Substitutions in an antibody Fv against a Prasinovirus glutaredoxin domain-containing protein

The target was a glutaredoxin domain-containing protein from an unclassified Prasinovirus: MSRPKIKIYQININMLPFIILGAINTYIFLNTGKTTPKGTWTVYGTTWCGWTTKQLEYLKKKGFDHKFVDCEKGKCDGIDAFPVLESPNGERITGYKEI

The starting Fv, with each chain numbered sequentially, was: VH: EVQLVESGGGLVQPGGSLRLSCAASGFTVSHFHMNWVRQAPGKGLEWVGEILPKAAKGTTHYAESVKGRFTISRDDSKNSLYLQMNSLKTEDTAVYYCARAFVAGNESDNEDDYKAPWGQGTTVTVSS VL: DIVMTQTPLSLSVTPGQPASISCKSSQSVRFLGYIDHLNWVLQKPGQSPQRLIYEASNRDSGVPDRFSGSGSGTDFTLKISRVEAEDVGVYYCMQDYRGITFGQGTKLEIK

Here is the predicted structure of the unmutated complex.
């Protein structure tokens, strides 16, 4: 592959790490809201459900802030299968899900 | 206002049947874990059985001492819980309570969702 | 079945003095480090039972802060920092992790 003709400009070599870090930070900032919401996740399920247990262990292992709601003890209206994973934004996913 | 009111107690002979009712107000009974608990004269509390929320398929479980003789049911249209007691024995003599078991771990704007009410109780006497 | 064992079964306490009730379960009532399925229930003379503490340490609404629960797994304690005349009755620990079982009860009296 032939090299393009370029003008060589005098660039301070000490500036390159800051320029690269700035671009990385901008990329991370622009994409943060599109992949995984920040905040507390909620797992709805039962203590007898193996898939509920697997979901909880996954969240612990990955370090997600989360809580567990035991649907045998009350207030899981509109849920008829376990687990249900609720995002910090209120989106619900039925079944085991890796996020 | 969250309340539970039991009814249907009375005097019955051994081998007889009786149906207890528990009318719930201020909450939807099918959303909560509900229990029957009894207390024989001068004795401690004894769990009789449970019905799980609709979200947990409304499954019922019973103490071994009543399994096969007692049946718990729920009528959502009347917001009521029932205990059908068959083949009654003298040792079934007790005050019978219905109770809502609610365990925190949920967030709710409704303070009443954190309550665990018991009814006033209804007395069953099994005597010849 | 998970067996719940309370000690003592009877307490006689001078008003203003502390009281402590122990509850031990035959198996852990704690789900994966999240929830201790342990409750404290009081039955005052001539009254229906009422829950005081849920999930080992949380007071129900309207329960005075002189009541506190502690412990986890298999060993639990209910403390009353200063006993009052209205505190008389029978105290039960109750697990709801695997089925439901009650302790034998601890009768609290004023002397």
């Amino acid at each position: 592959m032939s090299r393009p003709k370029i003008k060589i400009y005098q660039i301070n070599i000490n500036m390159l790490p800051f320029i690269i870090l700035g671009a990385i930070n901008t990329y991370i900032f622009l994409n943060t809201g599109k992949t995984t919401p920040k905040g507390t996740w909620t797992v709805y399920g039962t203590t007898w459900c193996g898939w509920t247990t697997k979901q909880l262990e996954y969240l612990k292992k990955k370090g997600f802030d989360h809580k567990f709601v035991d649907c045998e003890k009350g207030k899981c209206d509109g849920i008829d299968a376990f687990p249900v994973l609720e995002s910090p934004n209120g989106e619900r996913i039925t079944g085991y899900k890796e996020i | 206002e969250v309340q539970l009111v039991e009814s249907g107690g009375g005097l019955v002979q051994p081998g007889g049947s009786l149906r207890l009712s528990c009318a719930a107000s201020g909450f939807t009974v099918s959303h909560f874990h509900m229990n029957w608990v009894r207390q024989a004269p001068g004795k401690g509390l004894e769990w009789v059985g449970e019905i799980l929320p609709k979200a947990a398929k409304g499954t019922t479980h019973y103490a071994e001492s009543v399994k096969g003789r007692f049946t718990i049911s729920r009528d959502d249209s009347k917001n009521s819980l029932y205990l059908q007691m068959n083949s009654l024995k003298t040792e079934d003599t007790a005050v019978y309570y219905c109770a809502r078991a609610f365990v925190a771990g949920n967030e709710s704007d409704n303070e009443d969702d954190y309550k665990a009410p018991w009814g006033q109780g209804t007395t069953v006497t099994v005597s010849s | 079945d998970i067996v719940m064992t309370q000690t003592p079964l009877s307490l006689s306490v001078t008003p203003g003095q502390p009281a402590s009730i122990s509850c031990k379960s035959s198996q852990s009532v704690r789900f994966l480090g999240y929830i201790d399925h342990l409750n404290w229930v009081l039955q005052k003379p001539g009254q229906s039972p009422q829950r005081l503490i849920y999930e080992a340490s949380n007071r129900d609404s309207g329960v005075p802060d002189r009541f506190s629960g502690s412990g986890s797994g298999t060993d639990f304690t209910l403390k009353i920092s200063r006993v009052e005349a209205e505190d008389v009755g029978v105290y039960y620990c109750m697990q709801d992790y695997r089925g439901i079982t009650f302790g034998q009860g601890t009768k609290l009296e004023i002397k």

All structures and binding changes described here were predicted by computation, and none was measured.

The first step combined H to S at heavy position 31 with G to E at light position 33. Heavy H31 had rested against target D77 and hydrogen-bonded to it, while light G33 had no stable contact. The variant's predicted affinity rose far above that of the start, making it the current lead. Serine kept the hydrogen bond, and glutamate formed a salt bridge with target K60, although light L32 lost its backbone bond to that lysine. The charge pair plausibly helped, but neither substitution was tested alone.

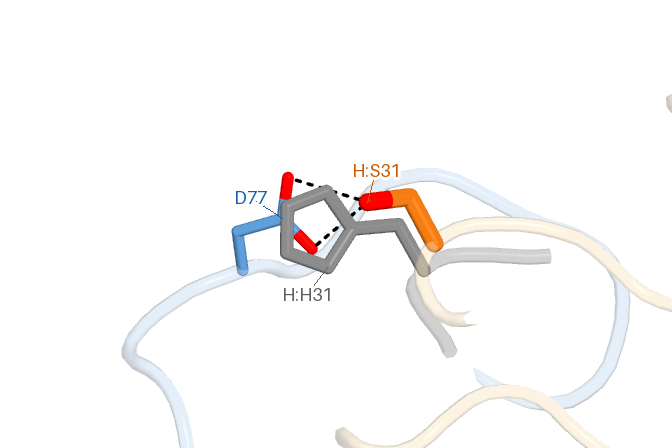
H to S at heavy position 31 beside target D77, with the old side chain gray, the new one orange and the target blue. These views use one predicted model apiece and draw its polar contacts as dashes; only those that persist from model to model count as bonds in the text.

The second step paired S to G at heavy position 31 with R to P at light position 98. The serine had hydrogen-bonded to target D77, and the arginine had bonded to target T47 and touched W48. This binder was predicted to bind much more weakly than the current lead. No reliable pose emerged, though neither new side chain could have supplied those hydrogen bonds.

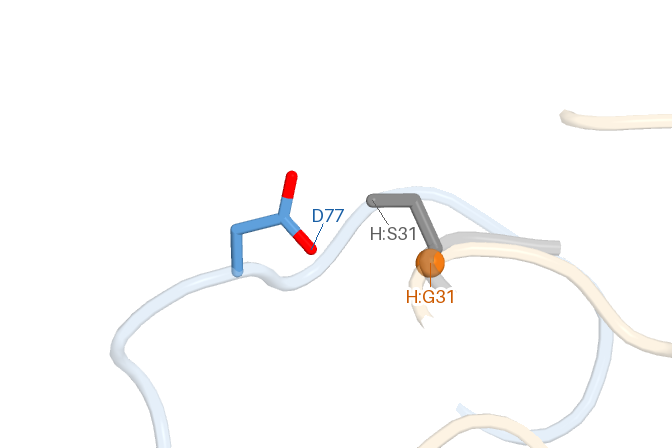
S to G at heavy position 31, overlaid on the earlier pose near target D77.

Next, the same serine, the partner of target D77, was changed alone, S to N at heavy position 31. The resulting Fv underperformed the current lead in modelled binding. Asparagine still hydrogen-bonded to D77, so the contacts did not explain the loss.

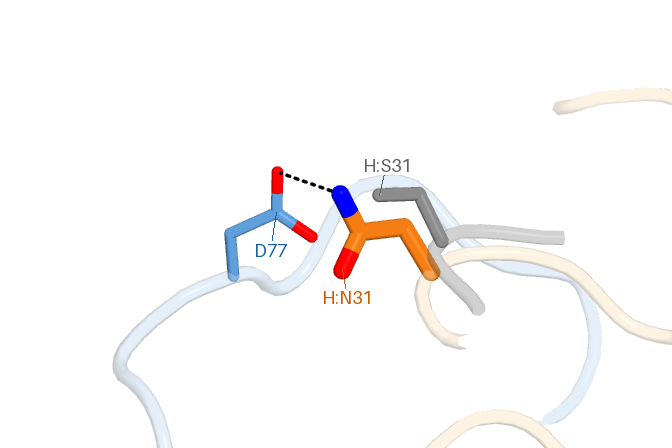
S to N at heavy position 31, with target D77.

Step four made F to P at heavy position 32, where the ring had lain against target K75. Predicted affinity sank below that of the current lead. Proline only grazed target K73, and probably could not cover the hydrocarbon stem of K75 as an aromatic ring did.

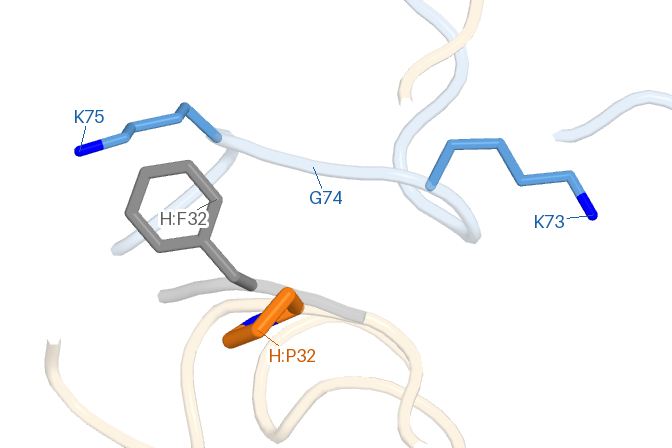
F to P at heavy position 32, with target K73, G74 and K75.

Step five made F to L at light position 31 and E to Y at light position 33. The phenylalanine had contacted target T47, L56 and F68, and the glutamate had paired with target K60. Computed binding was much weaker than the current lead's. Leucine no longer reached L56, while tyrosine bonded to the L56 backbone and touched K60 without a salt bridge. Light I35 and Y97 also lost contacts. Thinner hydrophobic packing and the missing charge may both have contributed.

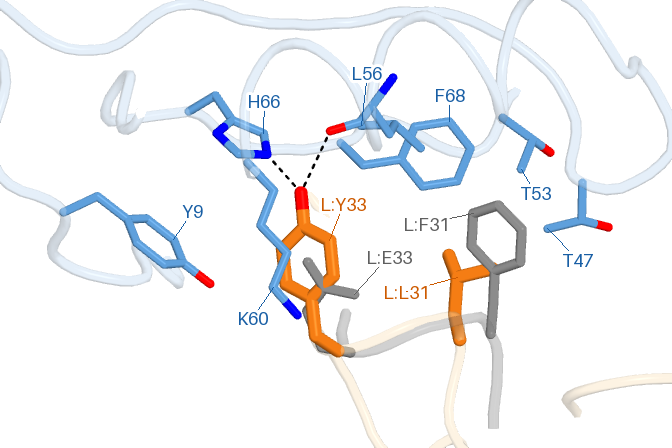
F to L at light position 31 and E to Y at light position 33, with target T47, L56, K60 and F68.

Step six joined S to K at heavy position 31 with F to V at heavy position 32, replacing partners of target D77 and K75, respectively. This Fv fell far short of the current lead in predicted binding. It could not be placed with confidence, so the cause was unclear, but offering a positive charge to D77 evidently did not suffice.

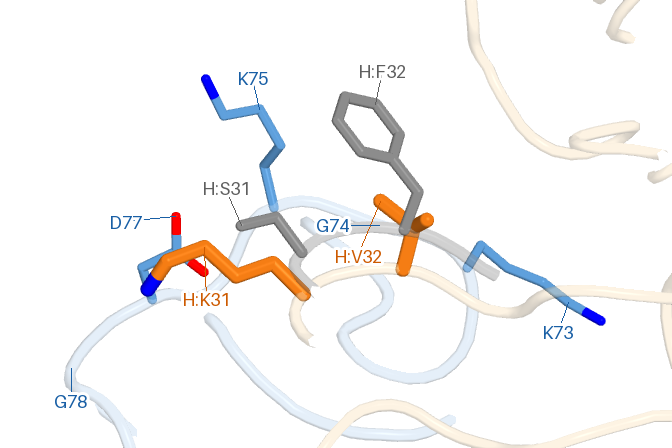
S to K at heavy position 31 and F to V at heavy position 32, overlaid on the earlier pose near target K75 and D77.

Step seven made D to K at light position 96, which had formed a backbone hydrogen bond with target K73. Expected affinity dropped far below that of the current lead. There was no dependable pose, but reversing the charge beside a target lysine probably introduced repulsion.

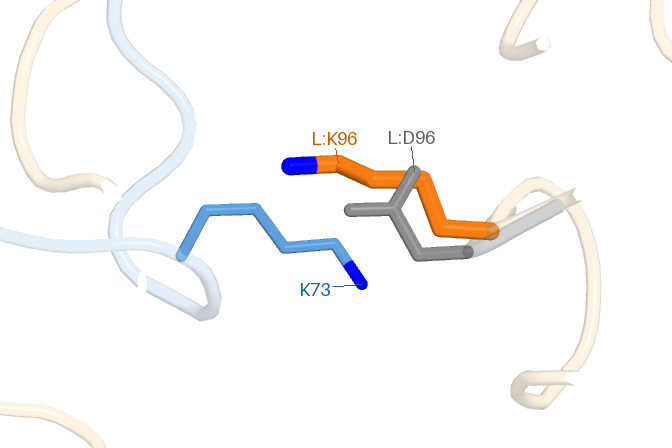
D to K at light position 96, overlaid on the earlier pose near target K73.

Step eight evaluated P to S at heavy position 53 with N to Y at heavy position 106. The proline had touched target E72, and the asparagine target V69. This binder was computed to bind far more weakly than the current lead. Its pose was uncertain. Losing the rigid proline may have loosened the second heavy-chain binding loop, but the two effects could not be separated.

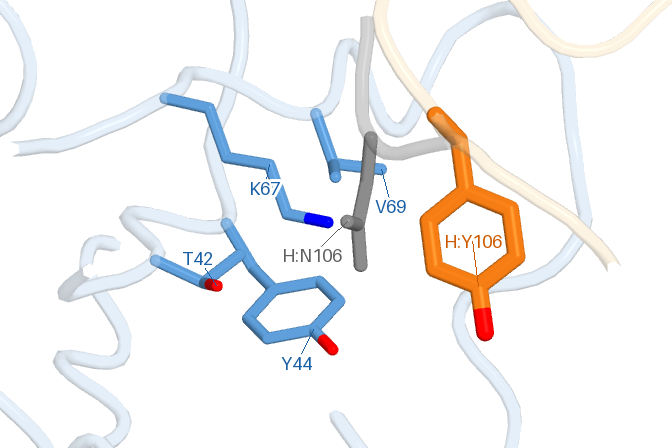
N to Y at heavy position 106, with target Y44, K67 and V69.

Step nine made A to V at heavy position 56, another contact of target E72. The Fv roughly matched the current lead in predicted binding, and the substitution was not kept. Valine reached target C71 and F82 as well as E72, so touching more residues brought no clear benefit.

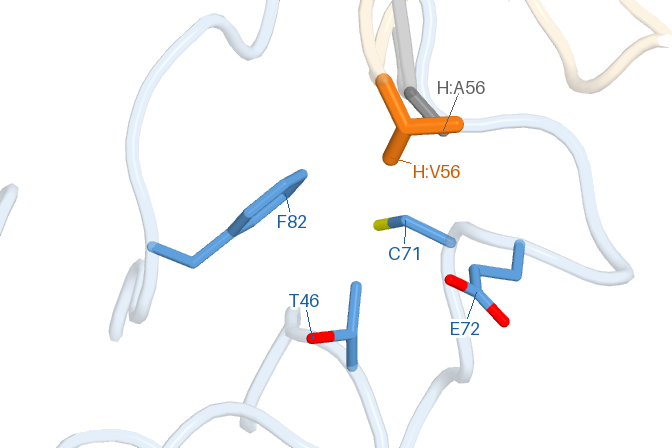
A to V at heavy position 56, with target C71, E72 and F82.

Step ten combined F to S at heavy position 102 with N to Y at heavy position 106. The phenylalanine had covered target G74 and K75, and the asparagine had met target V69. Predicted affinity rose above that of the current lead, and both substitutions were carried forward. Serine made little contact, but tyrosine spanned V69 and K75, and heavy V103 also reached K75. New backbone hydrogen bonds joined heavy H33 to target K73 and heavy A104 to target D70, suggesting that the pair let the loops settle more snugly.

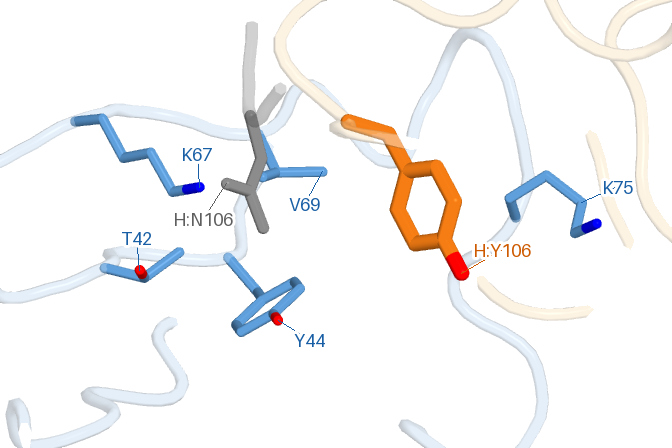
N to Y at heavy position 106, with target K67, V69 and K75.

Step eleven tested F to Q at light position 31, whose ring had sat among target T47, L56 and F68. Modelled binding was much weaker than the current lead's. No trustworthy pose was found, but a polar amide was probably a poor match for this largely hydrophobic patch.

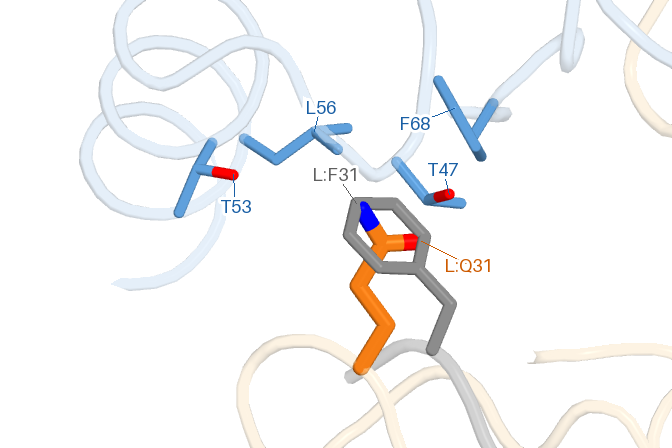
F to Q at light position 31, with target T47, L56 and F68.

Step twelve made A to Y at heavy position 104 and E to D at light position 33. The alanine had touched target K73 and bonded to the backbone of target D70, while the glutamate had lain along target K60 in a salt bridge. This Fv underperformed the current lead in computed binding. Tyrosine kept alanine's contacts, and aspartate kept the bridge without the packing. However, K73 lost its backbone bond to heavy H33 and a salt bridge to light D96, and heavy Y106 left target V69. Added bulk, shorter reach or both may have been responsible.

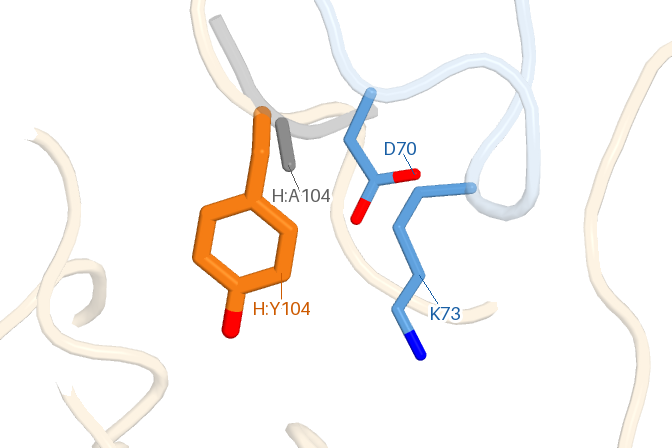
A to Y at heavy position 104, with target D70 and K73.

Step thirteen made F to W at heavy position 32 and H to A at heavy position 33. The phenylalanine had leaned on target K75, and the histidine had touched target K73 and shared a backbone hydrogen bond with it. Expected affinity climbed above that of the current lead, and this variant took its place. Tryptophan covered target G74 as well as K75, alanine preserved both K73 interactions, and heavy A101 now reached K73 too. A broader ring beside a smaller neighbour probably fitted this target loop better.

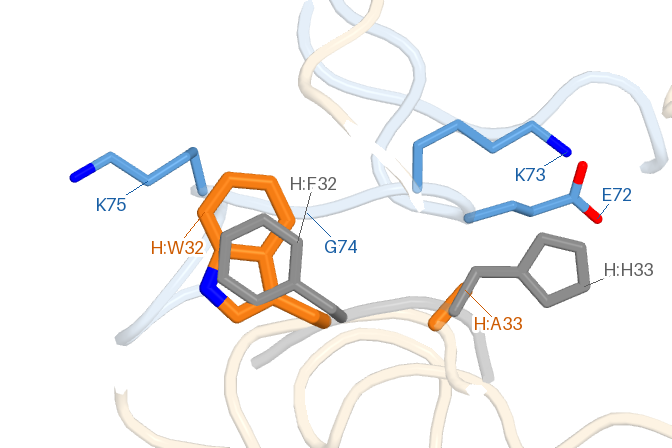
F to W at heavy position 32 and H to A at heavy position 33, with target K73, G74 and K75.

Step fourteen evaluated W to N at heavy position 32 with F to S at light position 31. The tryptophan had covered target G74 and K75, and the phenylalanine target T47, L56 and F68. This binder was predicted to bind much more weakly than the current lead. Asparagine only brushed target K73 and G74, and serine held no lasting contact. Small polar groups apparently could not replace the two aromatic surfaces.

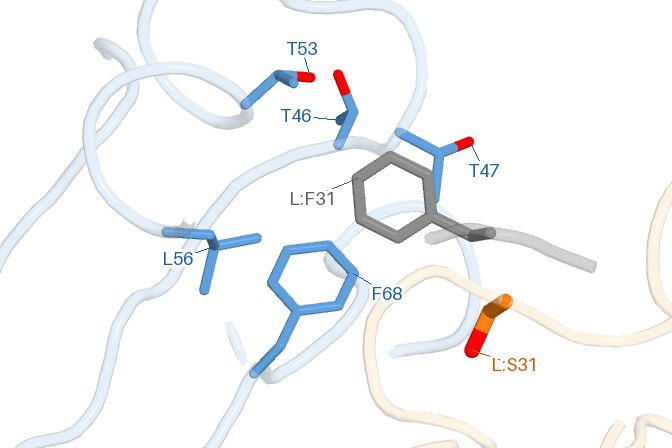
F to S at light position 31, with target T47, L56 and F68.

Step fifteen made H to Y at light position 37, where histidine had scarcely reached target T47, D70 and K73. The Fv outperformed the current lead in modelled binding and replaced it. Tyrosine packed against all three residues and hydrogen-bonded to D70. Its longer, hydroxyl-tipped side chain probably closed a gap that histidine had left.

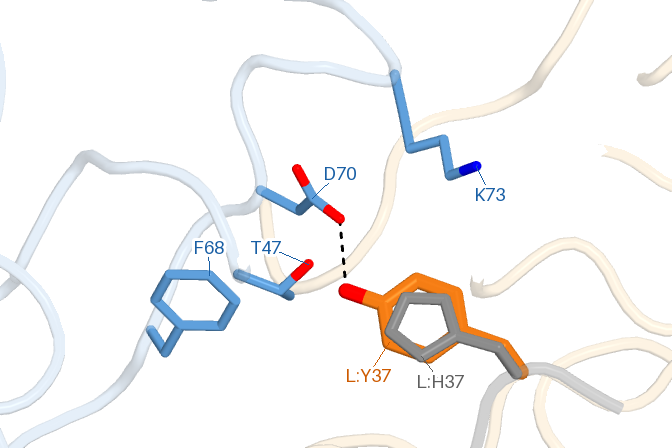
H to Y at light position 37, with target T47, D70 and K73.

Step sixteen combined S to N at heavy position 31 with I to M at light position 35. The serine had bonded to target D77 and, backbone to backbone, to target K75, while the isoleucine had touched target F68. Predicted affinity stayed about level with that of the current lead, which was retained. Asparagine lost the K75 bond but both bonded to and packed against D77, and methionine only skimmed F68. Small gains and losses may have cancelled.

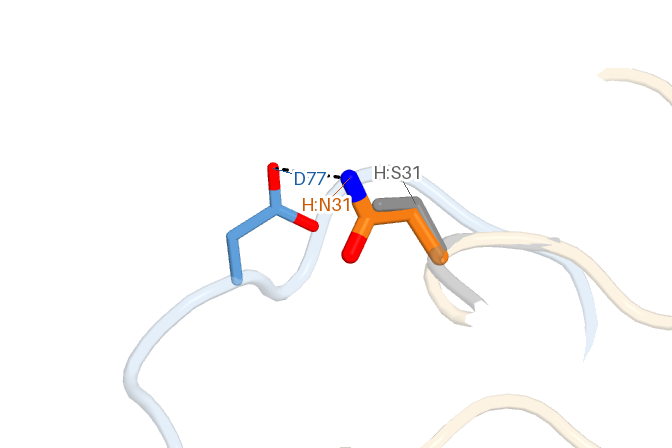
S to N at heavy position 31, beside target D77.

Step seventeen tested A to R at heavy position 101 with G to A at heavy position 105. The alanine had contacted target K73, and the glycine had lightly touched target K67, F68 and V69. Computed binding was weaker than the current lead's. Heavy A105 remained peripheral, while arginine brought a positive charge close to K73, which lost its salt bridge to light D96. Heavy A104 also lost its hold on target D70 and K73. Repulsion and crowding were plausible causes, although losing the flexible glycine may have mattered too.

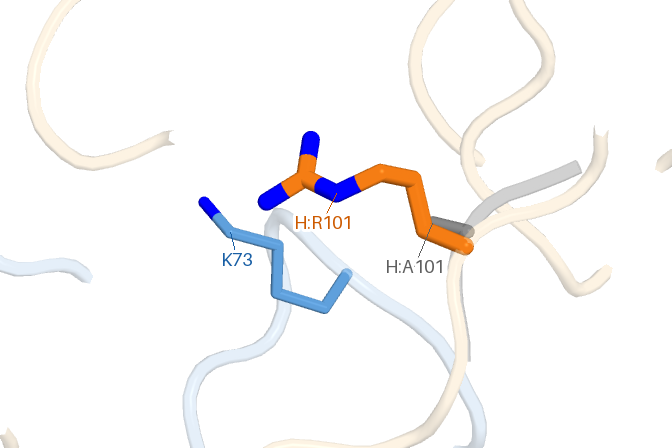
A to R at heavy position 101, with target K73.

The best design overall came from step fifteen and was predicted to bind far more strongly than the start. It carried the substituted residues heavy S31, W32, A33, S102 and Y106, and light E33 and Y37: VH: EVQLVESGGGLVQPGGSLRLSCAASGFTVSSWAMNWVRQAPGKGLEWVGEILPKAAKGTTHYAESVKGRFTISRDDSKNSLYLQMNSLKTEDTAVYYCARASVAGYESDNEDDYKAPWGQGTTVTVSS VL: DIVMTQTPLSLSVTPGQPASISCKSSQSVRFLEYIDYLNWVLQKPGQSPQRLIYEASNRDSGVPDRFSGSGSGTDFTLKISRVEAEDVGVYYCMQDYRGITFGQGTKLEIK

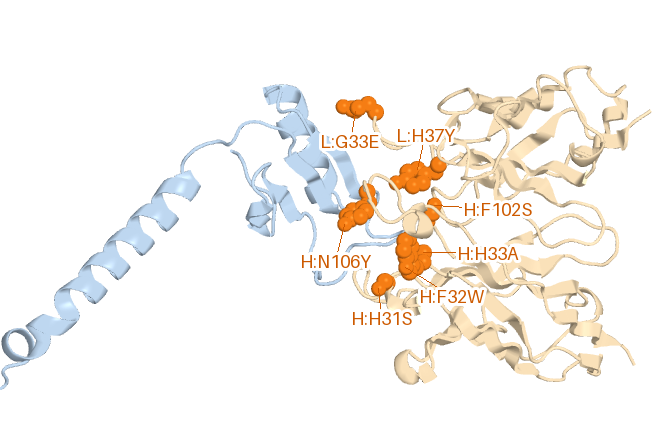
The final complex, with the target pale blue, the binder pale orange and side chains that differ from the start as orange spheres.

Overall, the predictions favored a binder that enclosed the target loop from D70 to D77. Aromatic heavy W32 and Y106 lay against target K75, light Y37 bonded to target D70, and heavy S31 to target D77. Small alanines at heavy positions 33, 101 and 104 surrounded target K73, two of them making backbone bonds to the loop. Acidic side chains answered the target's lysines: light E33 for K60, heavy E107 for K67, light D96 for K73 and heavy D113 for K75. At the target patch of T47, L56 and F68, the predictions favored the aromatic ring of light F31.

They disfavored positive charge near target K73 and the loss of the ring at light position 31 or heavy position 32. With less certainty, because those substitutions came in pairs, they also argued against replacing heavy P53 or light R98, enlarging heavy A104, and shortening or neutralizing light E33.